# Editing an antibody Fv against a Woesebacteria response regulator

The binder covered a patch where a loop of small and hydrophobic residues met helices carrying acidic and nonpolar side chains. The target was a two-component transcriptional regulator of the winged helix family from Candidatus Woesebacteria, possibly just one domain of it.

Target sequence: MKKVLVVDDDPDLQKIYSEKLTASGYETLLAPDATQALYLAKNNKPDLILLDIMLPPGANGFDVYEELQKDDDLKNIPVIVFTNLDTEKDMAEQMGIKDYIIKAELTPAQIVERVKEKIGS

Starting Fv: VH: QVKLVQSGAEVKKPGASVKVSCKASGYIFQVSAHAWVRQAPGQGLEWIGEIDLFYRTINYAQKFQGRATMTADTSTSTVYMELSSLRSEDTAVYYCARERKIAVAMEVWGQGTTVTVSS VL: DIQMTQSPSSLSASVGDRVTITCQASQDIDDYLNWYQQKPGKAPKLLIYYADTLESGVPSRFSGSGSGTDYTFTISSLQPEDIATYYCQQHEDYPITFGGGTKVEIK

The two are predicted to dock like this:
Amino acid sequence: MKKVLVVDDDPDLQKIYSEKLTASGYETLLAPDATQALYLAKNNKPDLILLDIMLPPGANGFDVYEELQKDDDLKNIPVIVFTNLDTEKDMAEQMGIKDYIIKAELTPAQIVERVKEKIGS
Amino acid sequence: QVKLVQSGAEVKKPGASVKVSCKASGYIFQVSAHAWVRQAPGQGLEWIGEIDLFYRTINYAQKFQGRATMTADTSTSTVYMELSSLRSEDTAVYYCARERKIAVAMEVWGQGTTVTVSS
Amino acid sequence: DIQMTQSPSSLSASVGDRVTITCQASQDIDDYLNWYQQKPGKAPKLLIYYADTLESGVPSRFSGSGSGTDYTFTISSLQPEDIATYYCQQHEDYPITFGGGTKVEIK
């Protein structure tokens, strides 16, 4: 069973995406902040990470991405950047992040389809 | 390559102000955080504060609150630290550093700027 | 403020010796502790973060351990290039604070 790590500080959004991903046959891991995201990534080696950029307080999602790139075991895990802010898309592209979703533009079902396109079922 | 280049040495009289610059290159400046740390001659490291450019927050050590001012210019990728009402005990090497926010570690340091306060 | 008590303040050891430096926090810092090396006339250099994780490119003779309030930095076999002052730094709470430093010399 493929694993998806969802990194988002909003517990309601975590629940919505977790339920949709689980219903689609994925094991779902939930991290509310950058520290838990890296802990779960290291210990579980997920097949994909859904990464929100706004993770106050402390580190942001770009910090998480940089740490993933520094780890030889984690740098090749597909990352889909996932946020409410269009301005973060340009920053993501400058960092070489190719897969960017603005949450308000896609339904939860459409986001699950993006996960399926990246890693299958 | 990640690099921080600081402005040159300064000699100041008591009561003056100094503004040290720190020019960044080799990373995405506007999503990063930077710290300022000083070291008086023969002494240890003293944290002055940090500026987080992504969340737009600034934290100062209480000792420097009201005297230190941190700013940034994203168009030139430069952070600044200004220290006012200088005293002889402010004589130190002033370092800027890029913070790795995950560990709040100062992973890349500037070369340091010597500030001498003498009457 | 979280006070960091670092000991010893200085030490001398021979090449090949095991060197141990300790850092004690005034409260639990939950492994939010970093170690730096500063050679004379140079900026500090990050060696270890999260108490025990080596920064990329740092020789394996350097290590960190500890938990809670008590942390240890070890050089397993001291080399001539390890002459420096070493600092711990906590990041559990603001303000960020450093230990007083440990000057390591070769005899």

Every structure and binding effect here was computed, not measured. H: and L: mark the binder's heavy and light chains, numbered sequentially, and unprefixed residues belong to the target. Each mutant was built on and compared with the reference, the best design up to that point.

## H:F54N and H:K101R

H:F54N with H:K101R appeared to impair predicted binding severely, and the mutant could not be placed reliably. In CDR-H2, H:F54 had rested against I53, M54, N60, F62, E88 and M91, a mostly greasy surface that a small amide would cover poorly. In CDR-H3, H:K101 had lain along G58, A59 and D63. Arginine kept its charge but added bulk, so either edit could have been responsible.

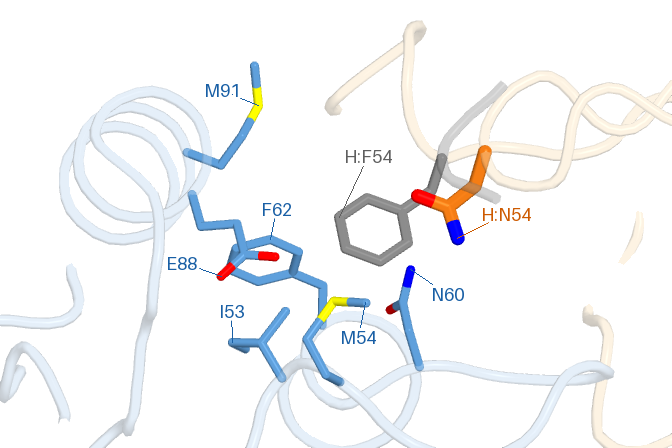
H:F54N beside target I53, M54, N60, F62, E88 and M91, with the old side chain gray, the new one orange and target residues blue. The close-ups each come from a single predicted structure, whose polar contacts are dashed; the discussion ignores those that don't recur across predictions.

## H:D52P and H:Y55E

Following H:D52P and H:Y55E, predicted binding was sharply reduced, with no trustworthy pose. H:D52 had only grazed G58, though proline might have distorted CDR-H2. H:Y55 had packed against M54, P56 and N60 and hydrogen-bonded to the backbone of L55 and A59. Glutamate offered no ring for that packing and brought a charge to a largely uncharged loop.

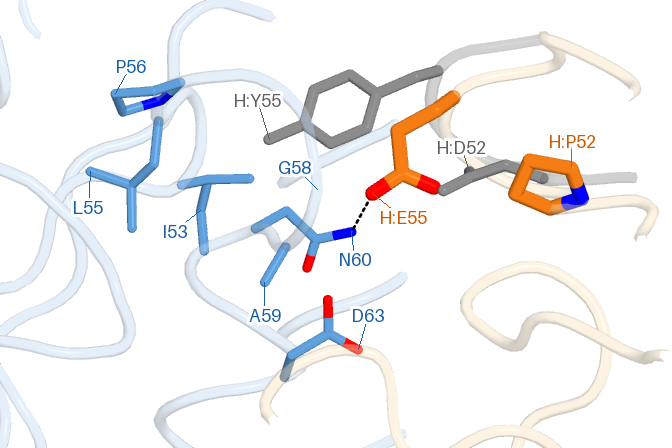
H:Y55E and H:D52P with target I53, L55, P56, G58, A59, N60 and D63.

## H:Y55H and H:R100E

Binding was evaluated for H:Y55H with H:R100E, which hurt it badly in the model and left the pose uncertain. Histidine was probably too short to reproduce the tyrosine's backbone hydrogen bonds. H:R100, in CDR-H3, had formed a salt bridge with E67 while sitting near K70, so reversing its charge may have set acid against acid.

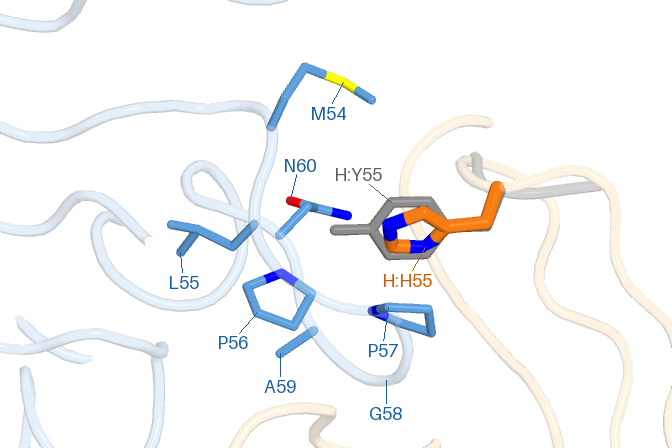
H:Y55H with the target loop from M54 to N60.

## L:Y32R and L:T53E

The model suggested that L:Y32R with L:T53E left affinity higher than before, and this mutant became the reference. Position L:32, in CDR-L1, made no lasting contact as either residue. L:T53, in CDR-L2, had made none either, but the longer, acidic L:E53 formed a salt bridge with K42. That bridge was the likeliest source of the gain, although neither edit was tested alone. Meanwhile, H:I102 lost its contact with D63.

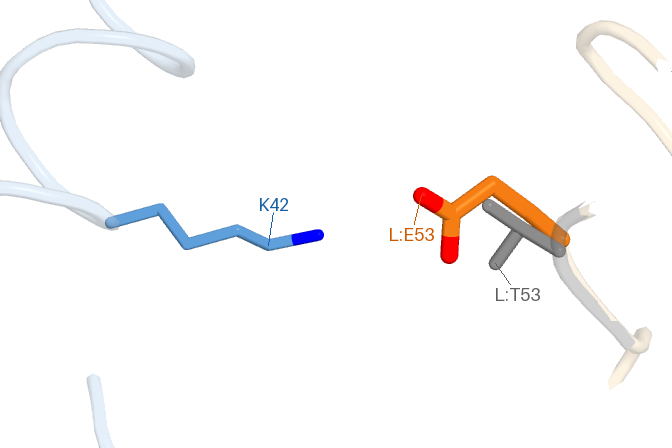
L:T53E with target K42.

## H:I28N and L:Y50R

Following H:I28N and L:Y50R, the complex was predicted to be less stable. In CDR-H1, H:I28 had packed against Q94 and M95. Asparagine still touched M95 and added hydrogen bonds to Q94 and the M91 backbone, but these may not have repaid the cost of stripping water from an amide. In CDR-L2, L:Y50 had brushed T35, whereas arginine found no steady partner.

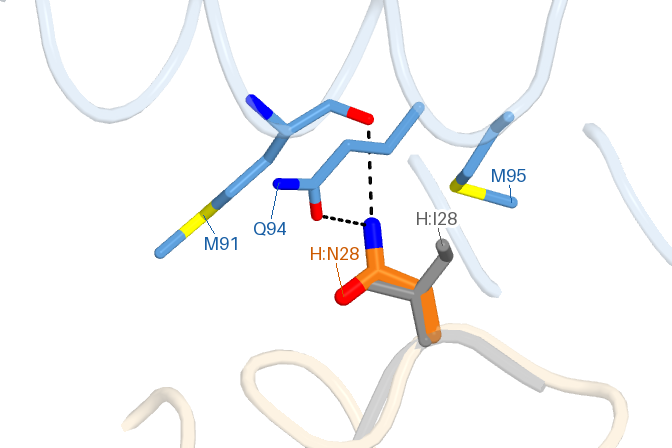
H:I28N with target M91, Q94 and M95.

## H:V31T and H:K101S

H:V31T with H:K101S appeared to weaken modelled binding greatly, and no dependable pose emerged. H:V31, in CDR-H1, had packed against F62 and M91 while making a backbone hydrogen bond to N60. Threonine kept the shape but would have brought a hydroxyl to that nonpolar spot. Serine at H:101 removed both the lysine's reach and its charge near D63.

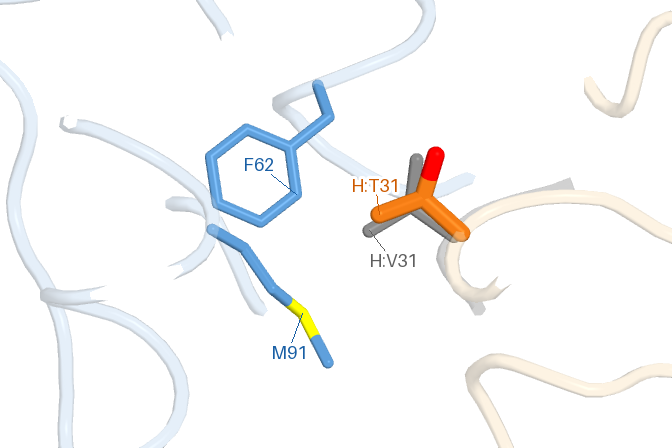
H:V31T with target F62 and M91.

## H:Y55F and L:Y50E

Following H:Y55F and L:Y50E, computed binding was much reduced. Phenylalanine packed against P57, A59 and N60, but the M54 contact and the hydrogen bonds to L55 and A59 were gone. H:V31 also lost its bond to N60, and H:I102 its contact with A59. This suggested that the tyrosine hydroxyl helped hold the interface in register. However, L:E50 gave up the slight touch on T35 and may have shared the blame.

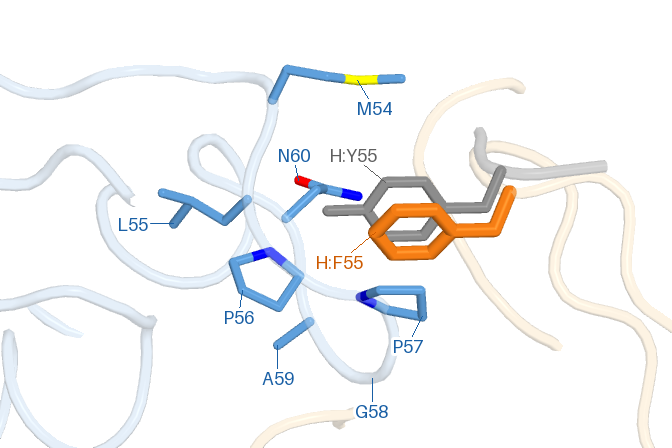
H:Y55F with the target loop from M54 to N60.

## H:Y55L and H:R100S

Binding was evaluated for H:Y55L with H:R100S, which was predicted to hurt it heavily and gave no credible pose. Leucine kept hydrophobic bulk but, like the earlier replacements, lacked a hydroxyl at the end of a ring. Serine could not replace the salt bridge from H:R100 to E67, so both loops probably lost an anchor.

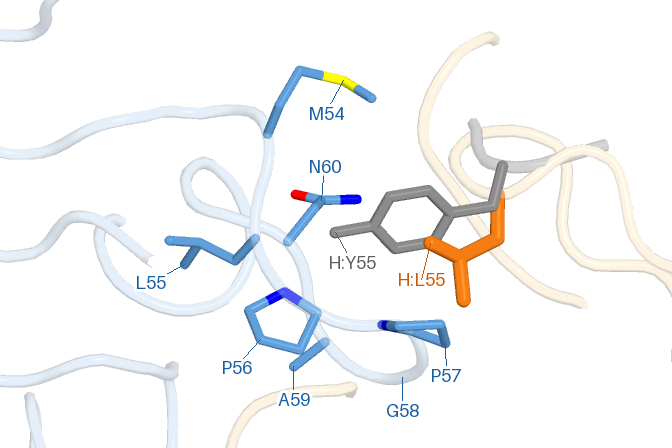
H:Y55L, laid onto the reference's pose, with the target loop from M54 to N60.

## H:R98E and L:Y50H

The model suggested that H:R98E with L:Y50H left affinity far lower than before. H:R98, in CDR-H3, had formed a salt bridge with E66. Neither new residue held a steady contact, and H:V31 lost its bond to N60 while H:K101 came off G58. Charge reversal facing an acidic helix was a plausible cause, though every mutant that replaced L:Y50 had also fared worse.

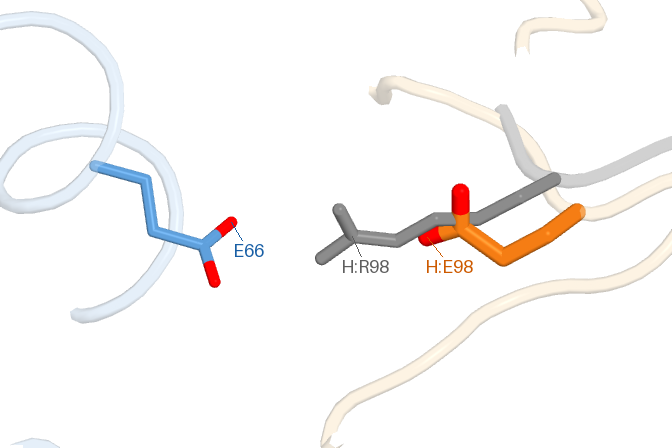
H:R98E with target E66.

## H:F54N and H:I102K

Following H:F54N and H:I102K, the modelled complex was much less stable, and its pose was unreliable. Asparagine again removed the ring covering I53, M54, F62 and M91. H:I102, in CDR-H3, had packed against L38, A59 and E67. Despite the nearby acids, lysine may have been too long and polar for that spot, but its effect could not be separated from that of H:F54N.

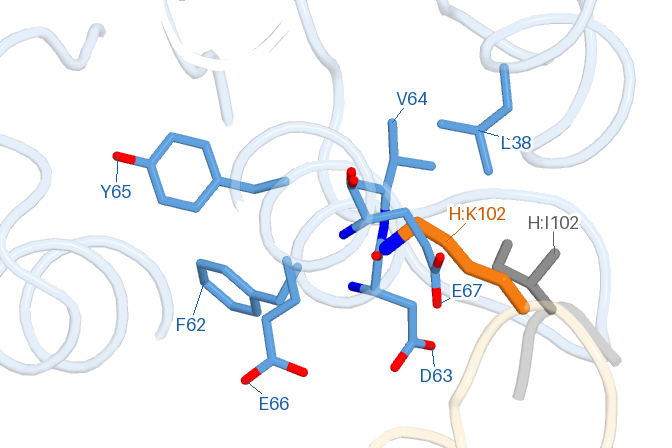
H:I102K, laid onto the reference's pose, with target L38 and F62 through E67.

## H:K101E

H:K101E alone appeared to impair predicted binding drastically, leaving no convincing pose. The lysine had packed along G58, A59 and D63, and glutamate would have put a negative charge near that aspartate. Repulsion could not explain the arginine and serine mutants, which carried other edits, but a need for a slender, positive side chain would fit all three.

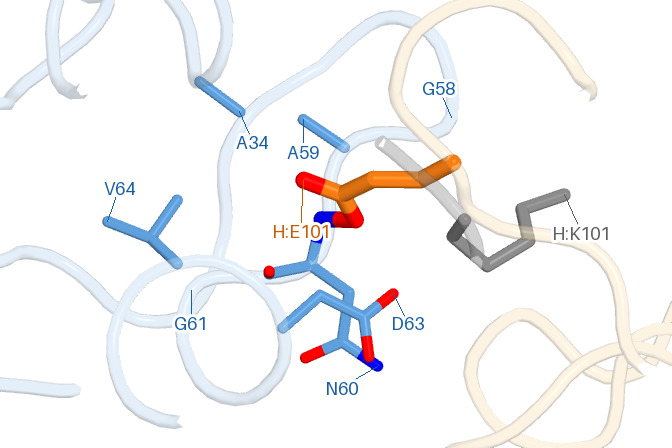
H:K101E with target A34, G58 through G61, D63 and V64.

## H:I28V

Following H:I28V, predicted binding was enhanced, and this mutant became the reference. Valine packed against Q94 and M95 just as isoleucine had, so the contacts did not explain the gain. Taken with the asparagine mutant, it hinted that a compact nonpolar side chain suited this helix.

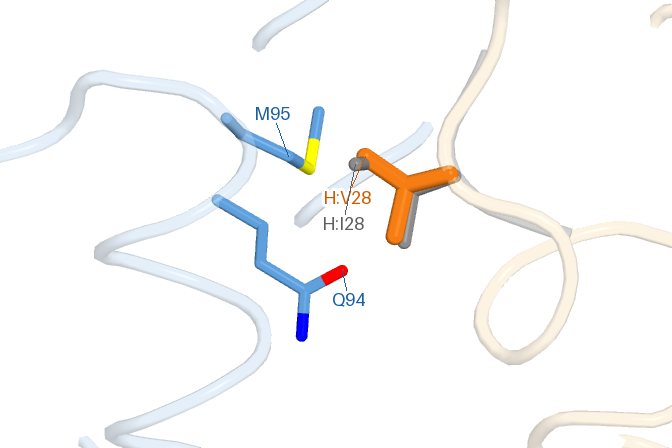
H:I28V with target Q94 and M95.

## H:R100D and H:E107W

Binding was evaluated for H:R100D with H:E107W, which hurt it in the prediction. Aspartate replaced the salt bridge to E67 with a like-charge encounter. In CDR-H3, H:E107 had paired with K70, which tryptophan only skimmed. The contact between H:K101 and D63 and the bridge from L:E53 to K42 also disappeared. Lost charge pairing probably accounted for the decline.

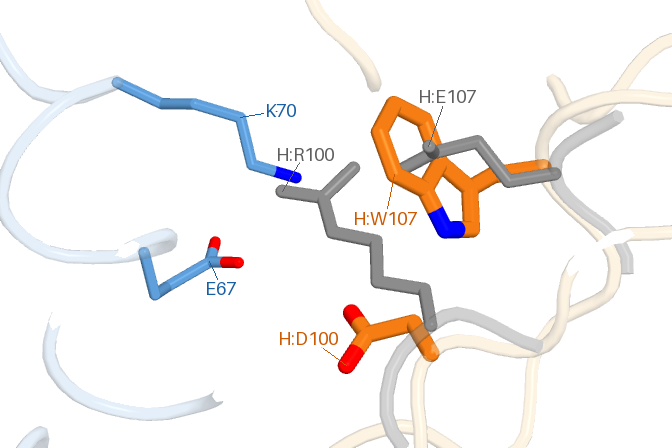
H:R100D and H:E107W with target E67 and K70.

## H:I102V and H:A103I

The model suggested that H:I102V with H:A103I left affinity higher than before, and both edits were kept. Valine retained L38, A59 and E67 and added A34, D63 and V64, perhaps because the smaller side chain settled deeper between the helices. H:R100 shifted its packing from E67 to K70 but kept its salt bridge. H:103 made no steady contact before or after, although it could have helped by shaping CDR-H3.

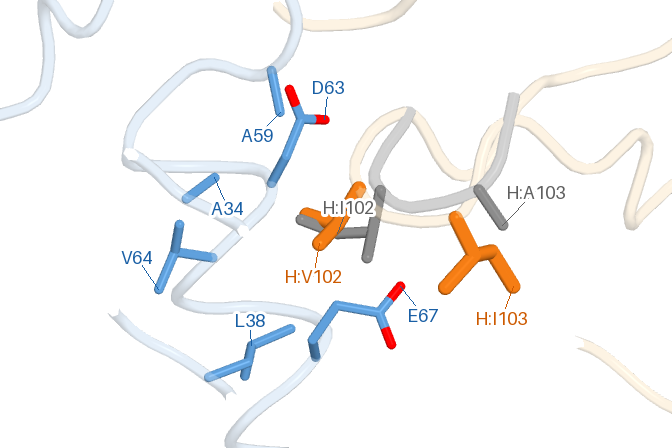
H:I102V and H:A103I with target A34, L38, A59, D63, V64 and E67.

## What this target wants

The best design carried H:I28V, H:I102V, H:A103I, L:Y32R and L:T53E. It had a confidently modelled interface and was predicted to bind far better than the starting Fv.

Final Fv: VH: QVKLVQSGAEVKKPGASVKVSCKASGYVFQVSAHAWVRQAPGQGLEWIGEIDLFYRTINYAQKFQGRATMTADTSTSTVYMELSSLRSEDTAVYYCARERKVIVAMEVWGQGTTVTVSS VL: DIQMTQSPSSLSASVGDRVTITCQASQDIDDRLNWYQQKPGKAPKLLIYYADELESGVPSRFSGSGSGTDYTFTISSLQPEDIATYYCQQHEDYPITFGGGTKVEIK

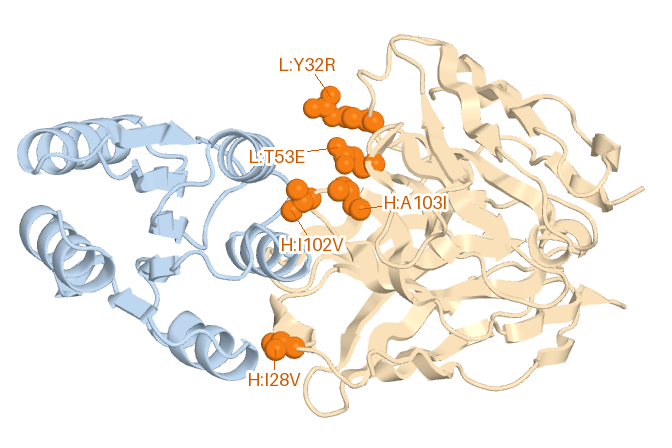
The whole final complex, with the target pale blue, the binder pale orange and side chains that differ from the start as orange spheres.

The predictions favored a heavy-chain core, with aromatic H:F54 and nonpolar H:V31 against F62 and M91, and H:Y55 supplying both a ring and hydrogen bonds to the L55 and A59 backbone. Compact valines suited H:28, against Q94 and M95, and H:102, among A34, L38 and V64.

Around that core, they favored matched charges: H:R98 with E66, H:R100 with E67, H:K101 beside D63 and H:E107 with K70. An acid at L:53 could reach K42, though that bridge did not persist through later mutants.

They argued against acids facing D63, E66 or E67, polar replacements on the hydrophobic patches, and giving up H:Y55 or possibly L:Y50. Only H:K101E and H:I28V were tested alone, so the other preferences remain inferences from paired edits.